Reshaping a minibinder for a gene transfer agent protein

The starting design is a 64-residue minibinder that lays two helices across a largely hydrophobic face of its target, a gene transfer agent family protein from Devosiaceae.

Target sequence: MANPIKGEVELEAGDQVYTLRLSVNAIVELEDALGIGINQIAGKFSDTANMRLGDWRTMLWAALRDRHPETSMEMAGDVLTEAGVPAVVAALGQAMQLAFPTAKKEPDRPSRARKRAGTG

Starting design: PSEEKLEKINKKFSKGMKKIQKEFKKVEEKGDDEASEKEMKEILKKASKLFGEFFKDMAEYLKQ

This is the structural model for those sequences.
């Protein structure tokens, strides 16, 4: 079962449900697989003339390896085909947001419970 | 880097993704033909650009 607090996102592909996670290690694996650093990855994604379906597969592959360490590039390609491009883009987008901290993630922020003191 | 910069990066991405997913849904409702395939590829290019901007913004945020 995927846990969003851990940065996990579920992706359905055929009869299977896969767990995606773009951990720091997954991002390093993505860098290694593409042979470029994170800044160059940003440029590659932004330069749509150079982006190929294979680059989306590689990102999916990297995201799969955290919970599915035996994932091959061929298996990632099969998952991409079976899940479909829109679903994979959505799942990778969610995984990307969960991989980086947000200002609103911390549960220790002052809560409305303190305000309930209503002391006005 | 401030919490406000991080929040802006994430909100920009979330808004873009919602738009992308609406576009995917509209193309899927039109059916499967060569025109739909071309539209799907154009939406994928938009998604790629959005992902690239997020990577760039986050890389810059983390470099400080």
């Amino acid at each position: 079962m995927a846990n969003p607090i851990k940065g996990e996102v579920e992706l359905e592909a055929g009869d299977q449900v896969y767990t995606l996670r773009l951990s720091v290690n997954a991002i390093v694996e993505l860098e290694d697989a593409l042979g470029i650093g994170i800044n160059q990855i940003a440029g590659k994604f932004s330069d749509t003339a150079n982006m190929r379906l294979g680059d989306w597969r590689t990102m999916l592959w990297a995201a799969l390896r955290d919970r599915h360490p035996e994932t091959s590039m061929e298996m990632a390609g099969d998952v991409l085909t079976e899940a479909g491009v829109p679903a994979v883009v959505a799942a990778l987008g969610q995984a990307m947001q969960l991989a980086f901290p947000t200002a609103k993630k911390e549960p220790d922020r002052p809560s409305r419970a303190r305000k309930r003191a209503g002391t006005g | 880097p401030s919490e406000e910069k991080l929040e802006k990066i994430n909100k920009k991405f979330s808004k873009g993704m919602k738009k992308i997913q609406k576009e995917f849904k509209k193309v899927e409702e039109k059916g499967d033909d060569e025109a739909s395939e071309k539209e799907m590829k154009e939406i994928l290019k938009k998604a790629s650009k959005l992902f690239g901007e997020f990577f760039k913004d986050m890389a810059e945020y983390l470099k400080q």

The binder's first helix follows the target from Pro86 to Gln97. The second settles Phe51 among the target's Phe45, Trp56, Met59, Val89, Leu92, Gly93 and Met96, then reaches a target loop at Phe100. All structures and rankings here are computed, with none measured by experiment. Each design is compared with the parent sequence, the best one so far.

What happens with A59I, late in the second helix? The design ranks higher and becomes the parent sequence. The binder's Ala59 only grazes target Ile38 and Asn39, whereas isoleucine rests against both. The larger hydrophobic side chain probably fills spare room, outweighing a lost contact between binder Phe55 and target Ile41.

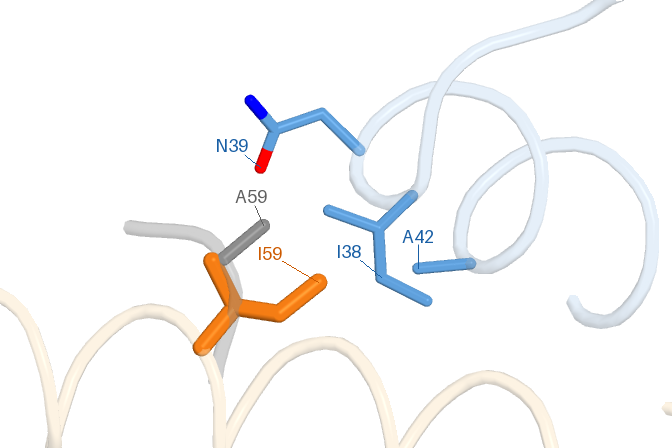
A59I beside target Ile38, Asn39 and Ala42, with the old side chain gray, the new one orange and target residues blue. The close-ups each come from a single predicted structure, whose polar contacts are dashed; only those that persist from model to model count as bonds in the text.

How does a larger aromatic ring fare in Y61W? It ranks about the same, so tyrosine stays. Binder Tyr61 has no lasting contact with the target, while tryptophan reaches target Pro101. Meanwhile, binder Gln21 loses touch with target Ala90, and the exchange brings no clear advantage.

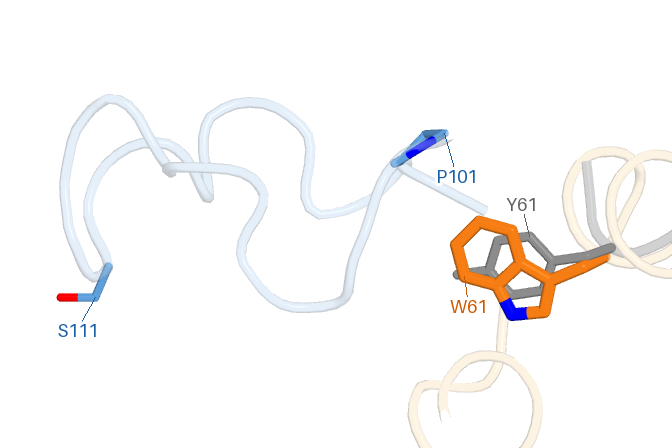
Y61W with target Pro101 and Ser111.

Does I20V, in the first helix, matter? The ranking holds steady, and the change is dropped. Neither isoleucine nor valine consistently meets the target, so removing a carbon here presumably leaves the interface alone.

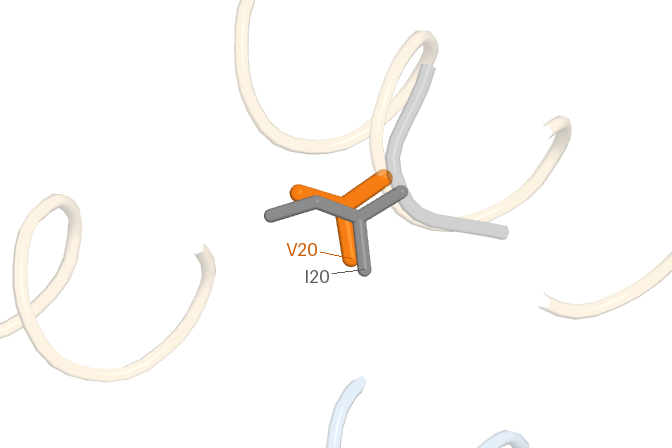
I20V, with no target residue near enough to draw.

What comes of trading a ring for a branched chain with F55L? This design ranks higher, and the change is kept alongside A59I. Both side chains touch target Ile38, Ala42 and Met96, but leucine exchanges target Met59 for Phe100. Hydrogen bonds also appear from binder Asn10 to the backbone of target Pro101, and from the backbone of binder Glu53 to target Ser46. Smaller yet still hydrophobic, leucine may let the helices sit more comfortably.

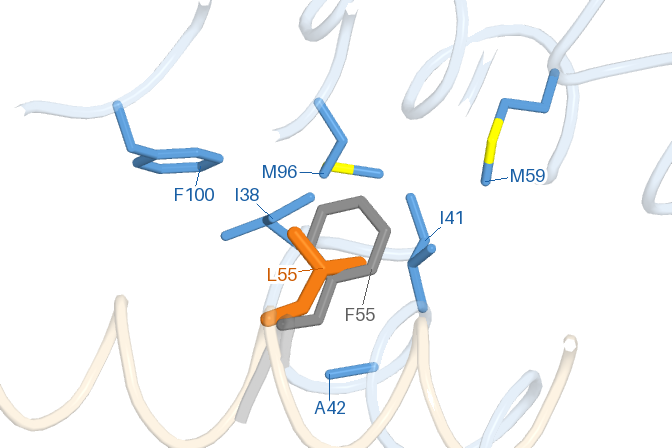
F55L among target Ile38, Ile41, Ala42, Met59, Met96 and Phe100.

How does the interface respond to a charge, with L44E? The design ranks far lower and is discarded. Binder Leu44 lies against target Met51, Trp56 and Val85, of which glutamate retains only Val85. A carboxylate is costly to strip of water, and this nonpolar patch probably offers little in return. Distant contacts rearrange too, with binder Leu6 and Asn10 both losing target Pro101.

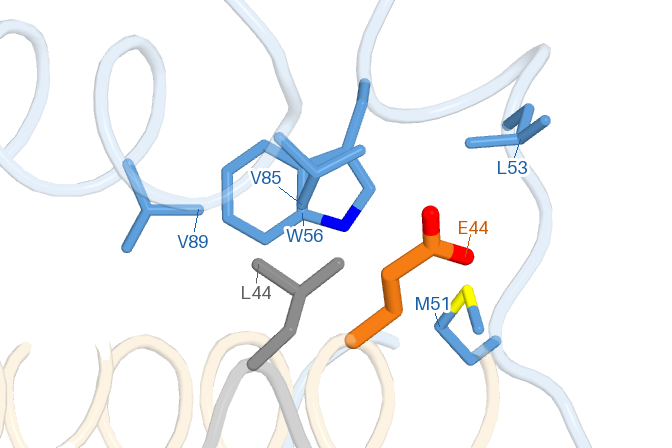
L44E with target Met51, Leu53, Trp56, Val85 and Val89.

Does Y61W behave differently now that the binder carries Leu55? Again it ranks level with the parent sequence and is left out. Tryptophan reaches target Pro101 as before, but the two hydrogen bonds that arrived with Leu55 disappear, perhaps cancelling any benefit.

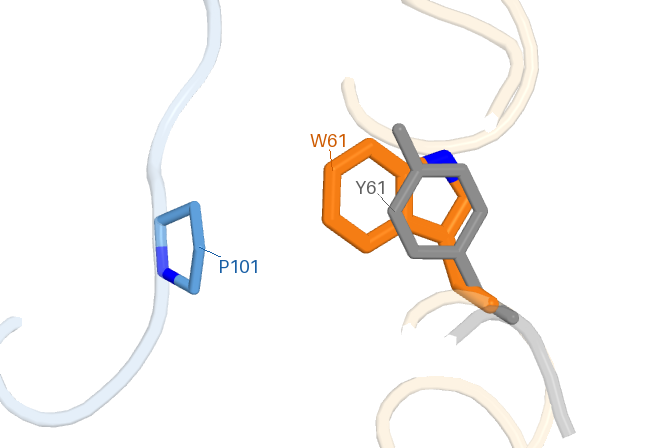
Y61W next to target Pro101.

What about altering both ends of the binder with L6G+Y61W? The pair ranks higher, and both changes enter the parent sequence. Binder Leu6 leans on target Pro101, Thr102 and Ala103, while glycine merely brushes Thr102. That threonine now meets the binder's Trp61 and Met58, and replaces Pro101 as a hydrogen-bond partner of binder Asn10. Removing the leucine may let the target loop settle differently. Since Y61W alone makes no difference, L6G appears to matter, though whether it needs the tryptophan is untested.

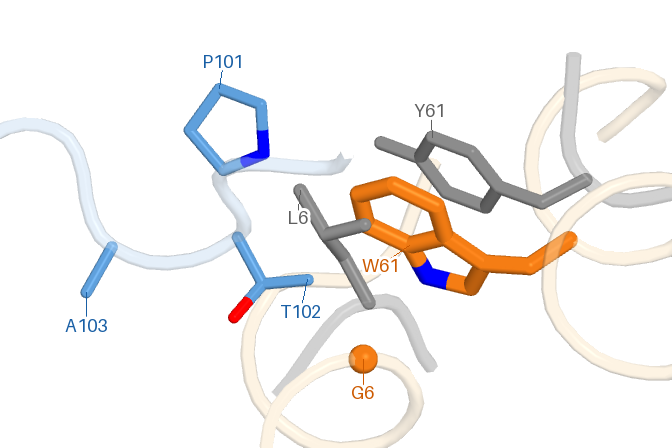
L6G+Y61W around target Pro101, Thr102 and Ala103.

Where does M40I+W61L land? It ranks lower, so neither change is kept. At binder position 40, the contact moves from target Pro86 to Val85, and leucine at 61 gives up tryptophan's contact with target Thr102. Shorter reach at either site could be responsible, and this design cannot separate them.

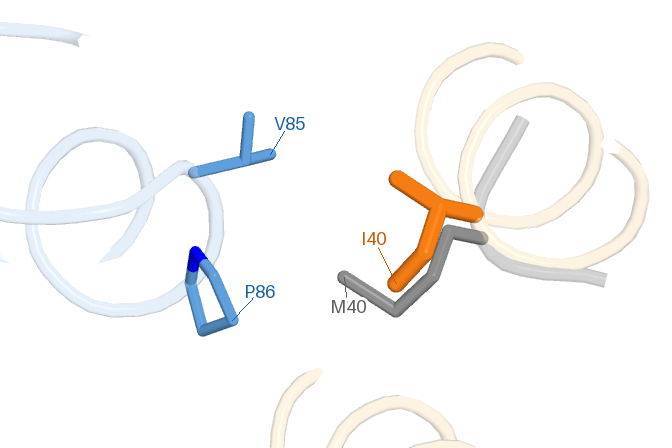
M40I near target Val85 and Pro86.

What if L55F restores the original ring? The result ranks lower, and leucine stays. Phenylalanine regains target Met59 and loses Phe100, while binder Phe51 recovers target Phe45. This agrees with the earlier comparison and suggests that leucine's shape suits the site better than extra bulk does.

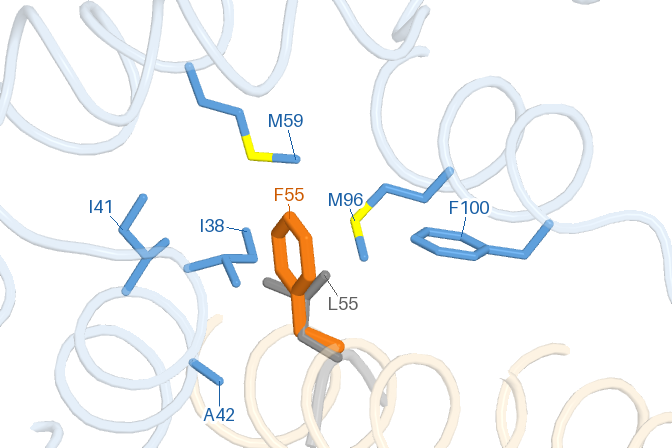
L55F amid target Ile38, Ile41, Ala42, Met59, Met96 and Phe100.

What does L62Y do near the binder's end? It leaves the ranking essentially unchanged and is not adopted. Tyrosine preserves leucine's contact with target Phe100 and adds a hydrogen bond to the backbone of Pro101. At the interface edge, such a bond may simply replace one with water.

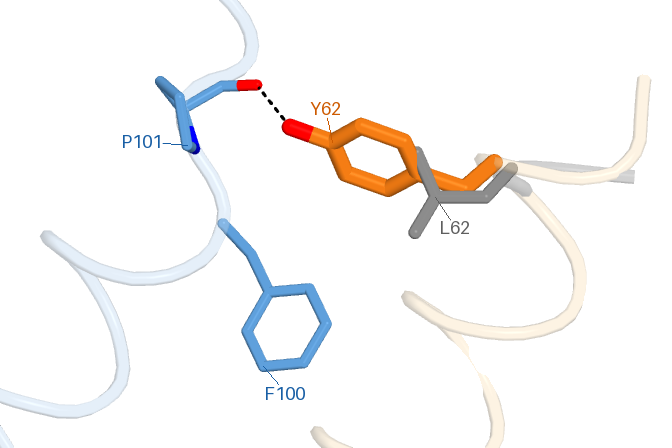
L62Y beside target Phe100 and Pro101.

Does swapping positive side chains with K22R register? The two designs rank about equally, so lysine remains. Neither residue holds a contact with the target, and the charge is conserved.

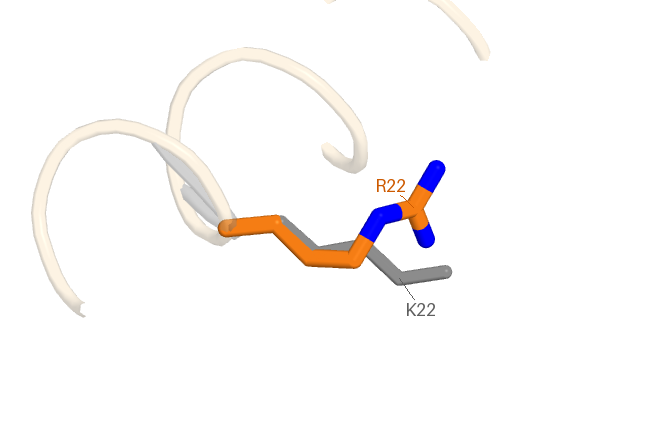
K22R, with no target residue within drawing distance.

And removing a negative charge with E60N? This also ranks level and is set aside. Although binder position 60 follows Ile59, neither glutamate nor asparagine steadily engages the target, a reminder that neighbors in a helix point in different directions.

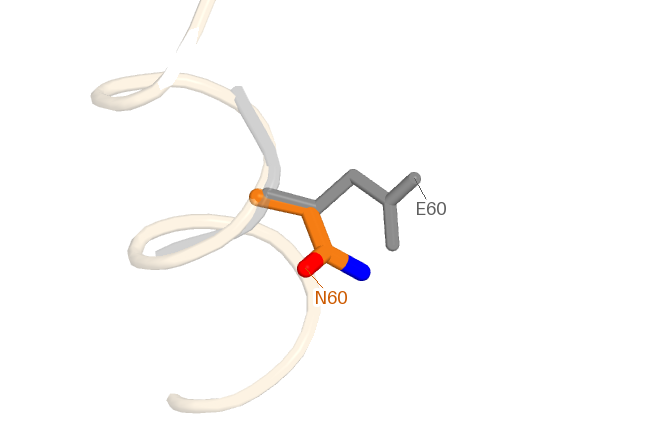
E60N, without any target residue close enough to show.

How does a hydrophobic replacement fare in K45L? Its rank is much the same, and the parent sequence stands. Both residues touch target Thr48, so the hydrocarbon stem of lysine may already supply what leucine offers.

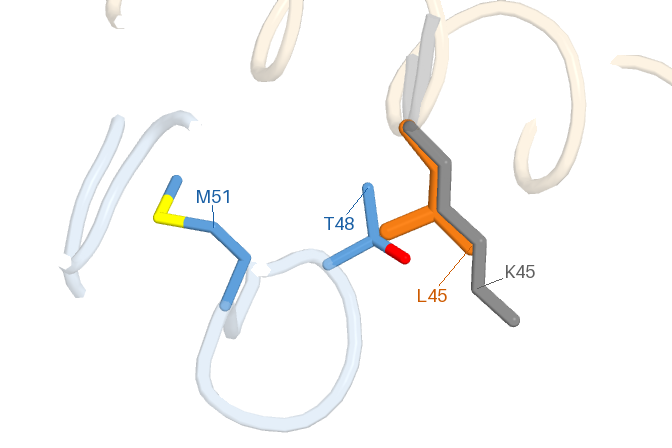
K45L with target Thr48 and Met51.

What follows when two polar residues turn hydrophobic in S14L+E28M? The design ranks far lower and is rejected. Binder Ser14 hydrogen-bonds to target Gln97, whereas leucine meets target Gln94 instead. Methionine at 28 loses glutamate's faint contact with target Pro86. The whole binder shifts, and its Asn10 loses hydrogen bonds to target Gln97 and Thr102. Disruption of this polar network is a plausible cause, although neither change is tested alone.

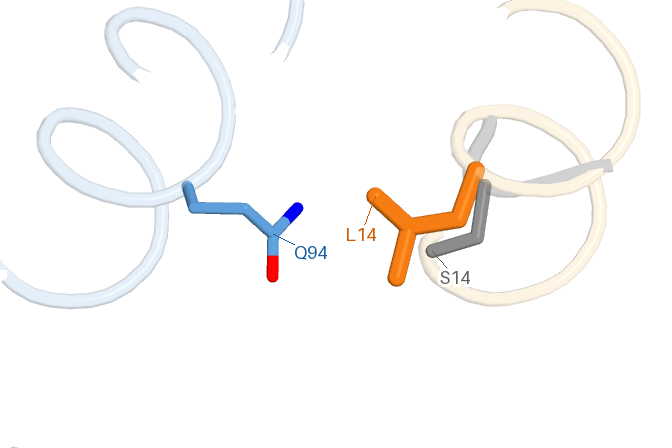
S14L near target Gln94, with the old binder laid onto the new pose.

Does reversing a charge with E7R have an effect? The ranking scarcely moves, and glutamate is retained. Binder Glu7 only skims target Thr102 and Ala103, and arginine skims just Thr102, probably too lightly to matter.

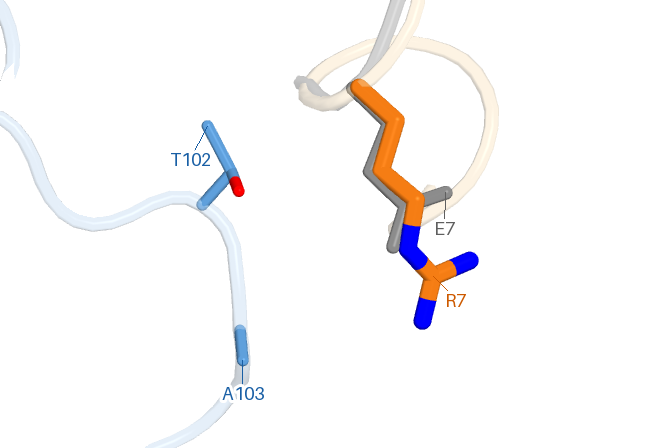
E7R alongside target Thr102 and Ala103.

What does L55R+L62M bring? It ranks far lower, and both changes are dropped. In the parent sequence, binder Leu55 nestles among target Ile38, Ala42, Met96 and Phe100, and binder Leu62 also touches Phe100. The new design cannot be placed reliably, so it has no contacts to interpret. Burying a long, charged arginine is the likelier problem, but methionine may contribute.

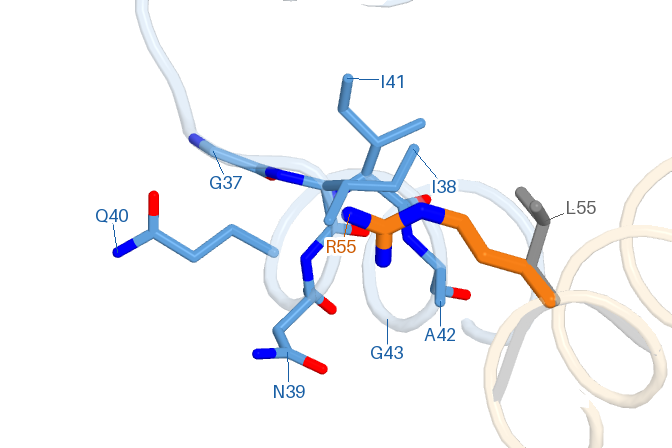
L55R laid onto the earlier design's pose, beside target residues Gly37 through Gly43.

The best design overall carries L6G+F55L+A59I+Y61W. It ranks far higher than the start, and its interface is predicted with confidence.

Final sequence: PSEEKGEKINKKFSKGMKKIQKEFKKVEEKGDDEASEKEMKEILKKASKLFGEFLKDMIEWLKQ

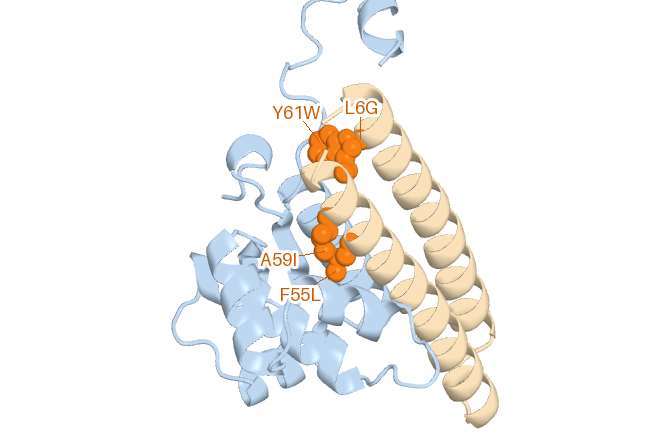
The final complex, with the target pale blue, the binder pale orange and side chains that differ from the start as orange spheres.

For this target, the predictions favor a continuous hydrophobic face on the binder. Phe51 occupies its center, Leu44 and Ala47 cover target Trp56, and Met17 and Phe24 meet target Val89, though of these only position 44 is varied. At binder position 55, leucine is preferred to phenylalanine, and at 59, isoleucine is preferred to alanine against target Ile38 and Asn39.

Beside that face, the favored design keeps small polar residues, Asn10 and Ser14, hydrogen-bonded to target Gln97. It pairs Gly6 with Trp61 around the target loop at Thr102, while leucine or tyrosine at binder position 62 serves against target Phe100. The predictions argue against glutamate at binder position 44 and, less certainly because the changes come in pairs, against charge at 55, hydrophobic bulk at 14 and shorter side chains at 40 and 61. The changes tried at the binder's peripheral positions 7, 20, 22, 45 and 60 offer no predicted gain.